Side-chain requirements for a nanobody against a BYS1 domain protein

The site considered here, on a BYS1 domain protein from Pleosporineae, poses a problem of mixed chemistry. Its strands expose small nonpolar side chains among hydroxyl groups, a histidine, a lysine and an aspartate, while a nearby helix and loop present aromatic rings. A binder must cover the nonpolar surface without stranding polar groups away from water. All structures and effects on binding reported here come from computation, with each interface scored rather than tested experimentally.

Target sequence: MHFSTIFSGLALAATTLATPSIIVHNNCDFDIFVTSVGQTAGNTTKVQPDTLWAEEEYFQGIGTAIKIGRTAAALWTAMPTLHLSYTYNKGQSLYYDLSTAYGFDFSGRKLTVKGDKDKDVPTIEWDGAPQPNHTLAYFGETGLTLEVCAA

Starting nanobody: QVQLQESGGGLVQAGGSLRLSCTTSGRTFGLSPISWFRQAPGEEREFVGAIVLSTDETYYADSVKGRFTISRDNAKNTFYLQMNSLKTEDTAVYYCAAIQDFFVGGRLRPILYWGQGTQVTVSS

Predicted complex (target, then binder):
């Protein structure tokens, strides 16, 4: 699991580095397996119940996706996977989308994607089944939290 | 698009070994995972194992752990499935597959490409 550290700025003339993050929170009673995909696939991380996975948002031209499966093997096979895709344009916008491939392995489980608390970030909510959706956008800076098996 | 060709199948006695090869060709888009599957008559295709090329991580189905090993030869664009301690239950058509992750309008679209398959028959 990888968490990004947010630094508060120095006292005077300080620069505060606060890069927004994509967070996956596992509220399930089972493990999930996560990798970040850009030009290549990253390491696979097991995310235990009641733990978090995170990465700092970044731009790499074609998009980034957080690929999620119920086993590590699912990420590389024709088994169901869940994808939180994003395109981060620093200082300008975040485009994001929730989708599946090869089925849906979270039937009956609620999924939510929410942005920063004090910002008017469009939300995604799937109540036990995939919902038809289009790519959403926030014009500004925000993180995203995907709650898997949300309350 | 990626093209895949399996080879090395055949008839082997239980307890024996075989090495399968998967040669890749065609367009490549970064490092793609390579997977092995098998299908016995009347059954669904079953995951056997995978190698993730960007990290060299390998994954195996429980039924083959400790007996099967995936490796690669990058100079030849070839991936191997070393199958040891073969059992009659391992009899199947073996397929290699590649997954390519494409972004279409910023959305991840994974596509799985299949080889033609190679028969492995394990006799008692």
């Amino acid at each position: 699991m990888h968490f990004s550290t947010i630094f508060s700025g120095l006292a005077l003339a300080a620069t505060t580095l606060a890069t927004p993050s994509i967070i996956v929170h596992n509220n399930c009673d089972f493990d999930i397996f996560v990798t970040s995909v850009g030009q290549t696939a990253g390491n696979t991380t097991k995310v235990q119940p009641d733990t978090l996975w995170a990465e700092e948002e970044y731009f790499q031209g074609i998009g980034t996706a957080i690929k999620i499966g119920r086993t590590a093997a699912a990420l590389w096979t024709a088994m169901p996977t869940l994808h939180l895709s994003y395109t981060y344009n620093k200082g300008q916008s975040l485009y994001y989308d929730l989708s599946t491939a090869y089925g849906f392995d979270f039937s009956g489980r609620k999924l939510t994607v929410k942005g920063d608390k004090d910002k008017d970030v469009p939300t995604i909510e799937w109540d036990g089944a995939p919902q038809p959706n289009h790519t959403l956008a926030y014009f500004g800076e925000t993180g995203l939290t995907l709650e898997v098996c949300a309350a | 698009q990626v093209q895949l060709q399996e080879s090395g199948g055949g008839l082997v006695q239980a307890g024996g070994s075989l090495r399968l090869s998967c040669t890749t060709s065609g367009r490549t888009f970064g490092l793609s995972p390579i997977s092995w599957f098998r299908q016995a008559p009347g059954e669904e295709r079953e995951f056997v194992g995978a190698i993730v090329l960007s990290t060299d991580e390998t994954y195996y189905a429980d039924s083959v752990k400790g007996r099967f090993t995936i490796s690669r030869d990058n100079a030849k664009n070839t991936f191997y499935l070393q199958m040891n301690s073969l059992k009659t239950e391992d009899t199947a058509v073996y397929y290699c597959a590649a997954i390519q992750d494409f972004f279409v309008g910023g959305r991840l679209r994974p596509i799985l490409y299949w080889g033609q398959g190679t028969q492995v028959t394990v006799s008692s």

Residues are numbered sequentially along each chain, not by an antibody scheme. Every mutation is in the nanobody, and each variant is built on and compared with the current lead, initially the starting design.

With L108F in CDR3, predicted affinity decreases sharply. The leucine rests against target A65, K67 and H83, and its backbone hydrogen-bonds to target S85. The variant yields no reliable model of the complex, so crowding by the rigid ring is only an inference.

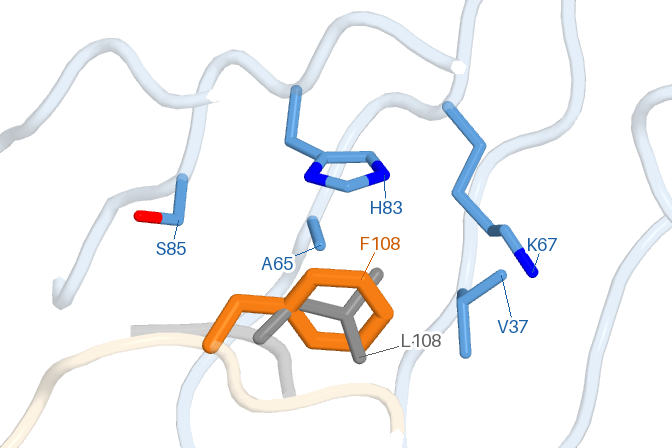
L108F, with the old side chain in gray, the new one in orange, and target V37, A65, K67, H83 and S85 in blue. Dashes in these pictures mark polar contacts in a single prediction; the discussion ignores those that don't recur across predictions.

L31T in CDR1 leaves computed binding essentially unchanged. Threonine settles against target T40, which leucine only grazes, and binder R107 gains a hydrogen bond to the backbone of target N133. These contacts bring no evident benefit, and the mutation is not kept.

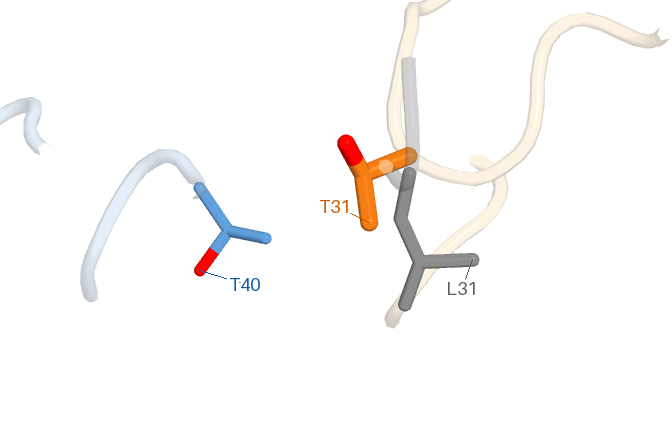
L31T beside target T40.

The variant combining S35R in CDR1 with G106D in CDR3 ranks far worse. S35 hydrogen-bonds to the backbone of target W76, while G106 skims target I62, S85 and T87. Either larger, charged replacement could be hard to accommodate, but the variant cannot be placed with confidence.

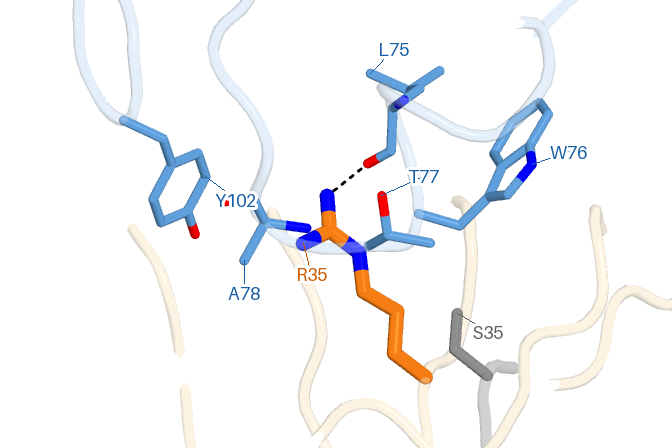
S35R with target L75, W76, T77, A78 and Y102.

F103Y with L112W, both in CDR3, is greatly inferior by the score. F103 covers target V37, G38 and I62 through A65, while L112 meets target A78 and makes a backbone hydrogen bond to target Y102. Both replacements add bulk, but no dependable binding geometry emerges, and this variant cannot separate their effects.

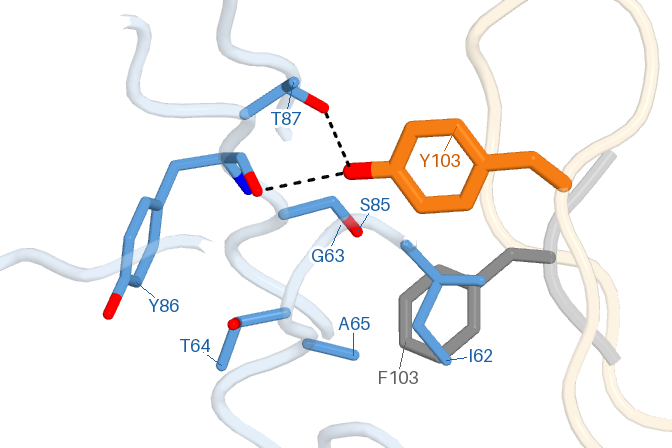
F103Y with target I62 through A65 and S85 through T87.

When L31S in CDR1 accompanies P110L in CDR3, computed binding goes down steeply. L31 is marginal to the interface, whereas P110 lies against target H83, A101 and Y102, hydrogen-bonding to the last through its backbone. Losing proline's constraint on the loop is a plausible cause, though it is not isolated and the new complex is uncertain.

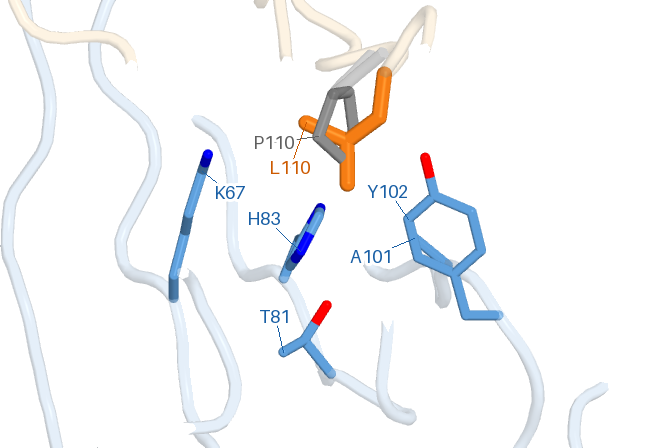
P110L with target K67, T81, H83, A101 and Y102.

F103Y alone ranks far worse as well. One added hydroxyl thus suffices to prevent a credible model of the complex. The phenylalanine lies on a largely nonpolar patch around target V37, I62 and A65, where a hydroxyl might shed water without finding a partner.

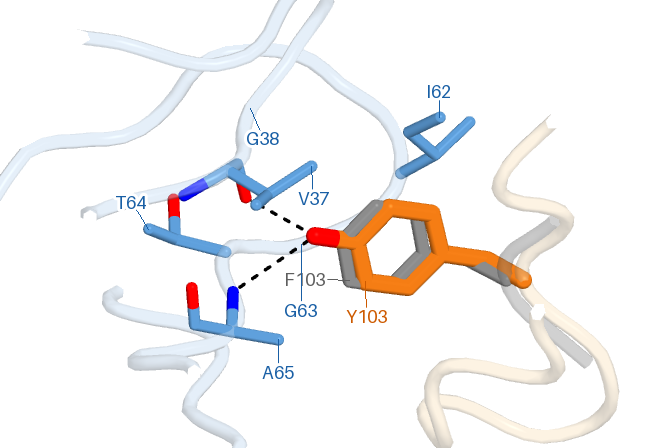
F103Y with target V37, G38 and I62 through A65.

L108E causes a large decrease in predicted affinity. Although glutamate might in principle pair with target K67, no trustworthy arrangement is found. Burying a charge where leucine covers target A65 and H83 probably costs too much.

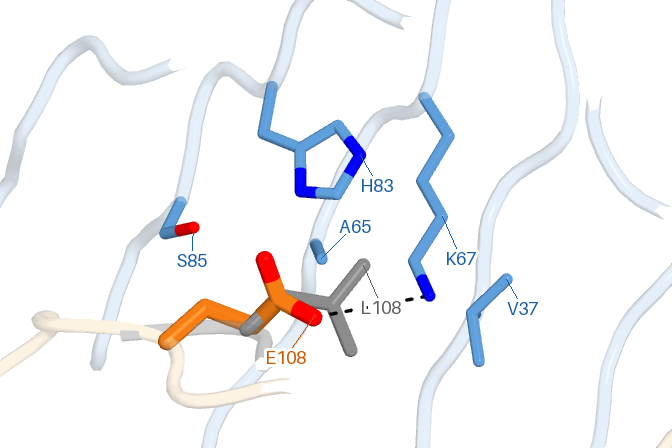
L108E with target V37, A65, K67, H83 and S85.

With P33G in CDR1 and I99L in CDR3, computed binding goes up greatly, and this variant becomes the current lead. Both original residues contact target W76. L99 maintains that contact, while G33 largely withdraws and neighboring binder S32 meets the tryptophan. Binder F47 also reaches target M79, and binder L108 reaches target V37. In exchange, the hydrogen bond from binder S35 to W76 is lost, as is the packing of binder F103 and P110 against target G38 and Y102, respectively. The loops may reseat more comfortably around W76, but neither mutation can be credited alone.

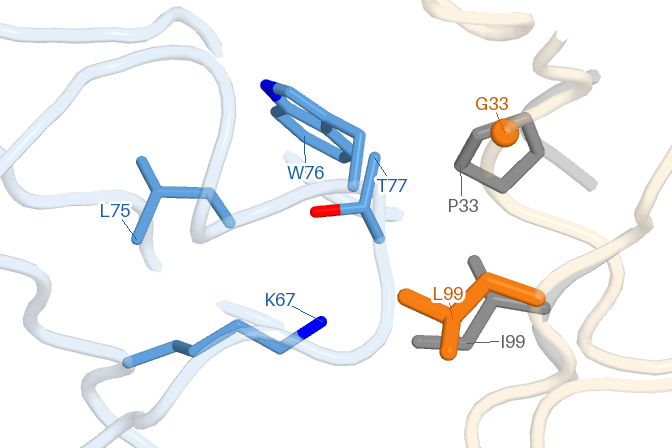
P33G and I99L with target K67, L75, W76 and T77.

The CDR3 pair R107Y and I111F is far inferior to the current lead by the score. R107 forms a salt bridge with target D97. Tyrosine still touches D97 and hydrogen-bonds to target T135, but cannot pair charges, and the backbone bond from binder L108 to target S85 disappears. Position 111 only brushes target Y102 before and after, making the loss of arginine the likelier cause.

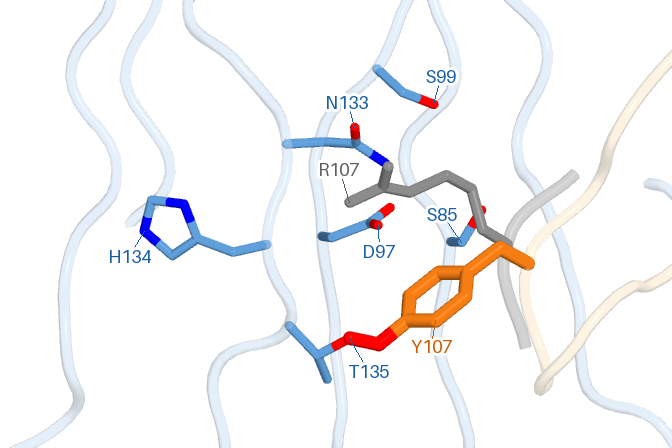
R107Y with target S85, D97, S99 and N133 through T135.

E57D in CDR2 with I111R ranks about level with the current lead and is not retained. The shorter aspartate gives up a faint contact with target T44, and arginine remains at the fringe of target Y102. Binder L99 gains contact with target T77, to no apparent advantage.

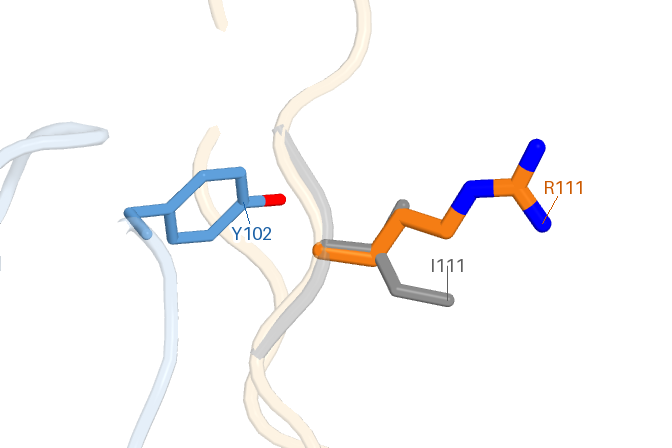
I111R beside target Y102.

For I111R alone, predicted affinity holds steady, and the current lead stands. Neither side chain does more than graze target Y102, suggesting a position exposed enough to tolerate charge.

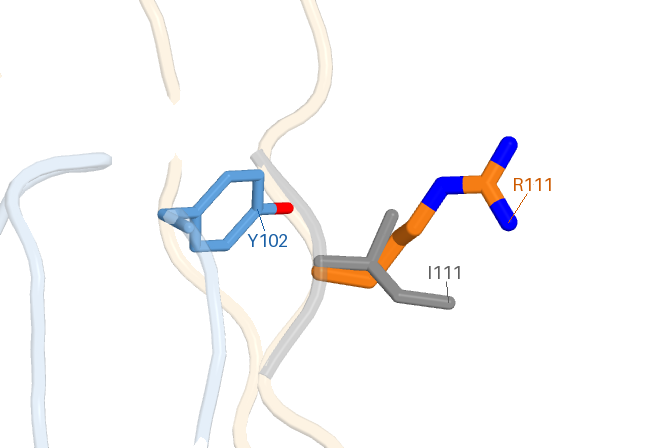
I111R shown with target Y102.

The CDR2 mutations A50S and T55N make little difference to computed binding and are not carried forward. Position 50 stays in marginal contact with target T77, while asparagine loosens the contact that threonine makes with target N43. Binder S54 also loses its hydrogen bond to the backbone of target A41, so this edge appears to contribute little.

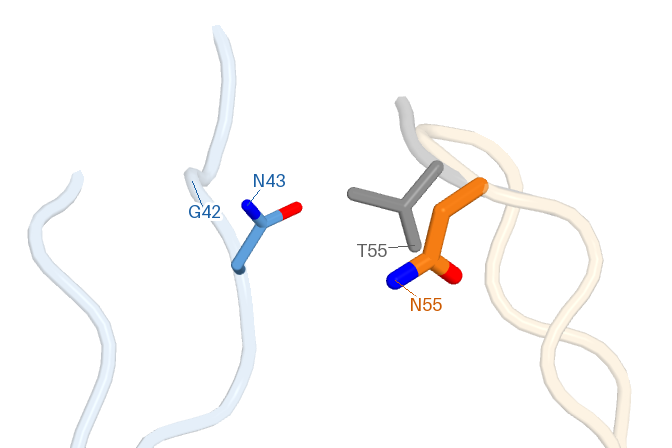
T55N beside target G42 and N43.

F103L with L108T ranks far worse. In the current lead, both residues contact target V37 and A65. Shrinking them together could leave that shared patch poorly covered, although the modelled complex is too uncertain to show this.

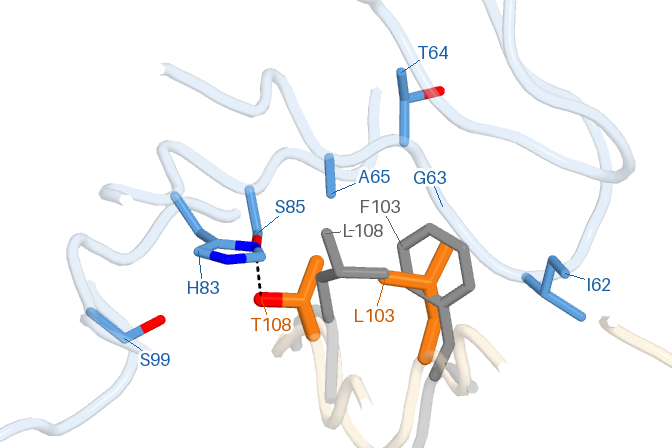
F103L and L108T with target I62 through A65, H83, S85 and S99.

When F103L is paired instead with I111L, predicted affinity decreases. L103 retains target I62, G63 and T64 and gains G38, but no longer reaches V37 or A65. Binder P110 regains packing against target Y102, while binder L108 loses its backbone bond to target S85. Since position 111 remains peripheral, the shorter reach at 103 is the more probable explanation.

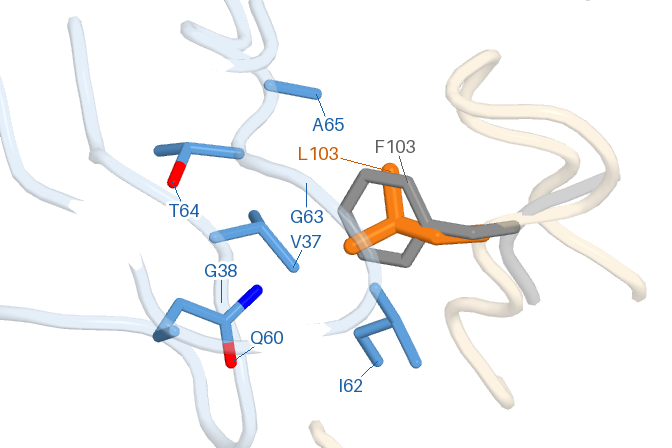
F103L with target V37, G38, Q60 and I62 through A65.

With L108H, computed binding goes down sharply. Histidine preserves the contacts with target A65, K67, H83 and S85 and adds a hydrogen bond to H83. It loses target V37, however, and binder F47 loses target M79. Taken with the other replacements here, this suggests that both leucine's shape and its nonpolar character matter.

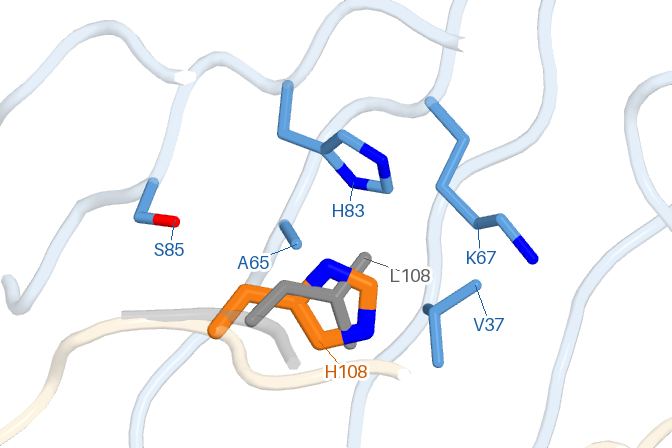
L108H with target V37, A65, K67, H83 and S85.

The variant carrying L108T and L112Y is much inferior by the score. Threonine offers less hydrocarbon to target V37 and A65, and tyrosine introduces a large ring where leucine meets target A78. Without a reliable structure, the loss cannot be apportioned.

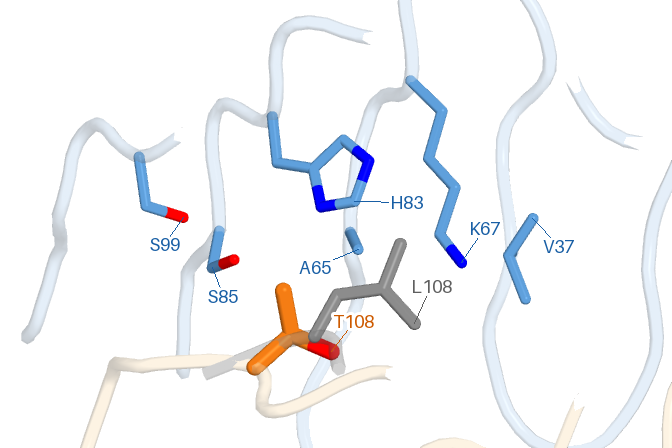
L108T with target V37, A65, K67, H83, S85 and S99.

L112V increases predicted affinity, and the variant becomes the current lead. Valine keeps the contact with target A78 and the backbone hydrogen bond to target Y102, and now also nestles against that tyrosine. Binder S35 gains contact with target T77, and binder framework residue W114 with A78, although the bond from binder S54 to target A41 is lost. The smaller side chain may let the surfaces approach more closely.

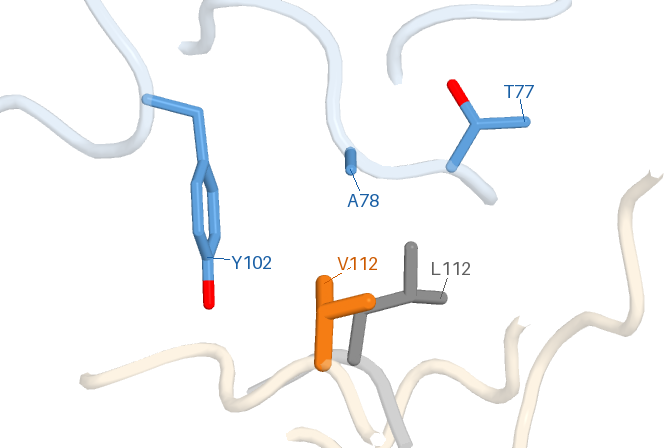
L112V with target T77, A78 and Y102.

The best design overall carries P33G, I99L and L112V. It ranks far better than the starting nanobody, and its interface is predicted with confidence.

Final sequence: QVQLQESGGGLVQAGGSLRLSCTTSGRTFGLSGISWFRQAPGEEREFVGAIVLSTDETYYADSVKGRFTISRDNAKNTFYLQMNSLKTEDTAVYYCAALQDFFVGGRLRPIVYWGQGTQVTVSS

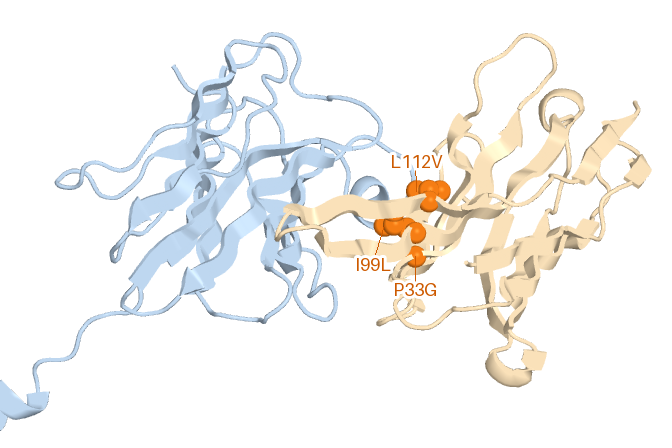
The final complex, with the target in pale blue, the binder in pale orange, and side chains that differ from the start as orange spheres.

The predictions favor a binder whose CDR3 covers the target's strands with closely fitted nonpolar side chains: phenylalanine at 103 over target V37 and I62 through A65, and leucine at 108 over target V37, A65, K67 and H83. Around these, the best design retains salt bridges from binder D101 and R107 to target K67 and D97, respectively, a proline at 110, and backbone hydrogen bonds to target S85 and Y102. At target W76, the predictions prefer binder G33 and L99 together, with framework F37 and F47 covering adjacent target T77. Beside target A78 and Y102, they prefer a compact valine at 112.

They disfavor a hydroxyl on the ring at 103 and aromatic, polar or charged replacements at 108. Paired mutations argue more tentatively against shrinking 103, removing the charge at 107 or the proline at 110, charging 35 and 106, or placing a large ring at 112. Changes confined to peripheral binder positions 31, 50, 55, 57 and 111 offer little predicted gain.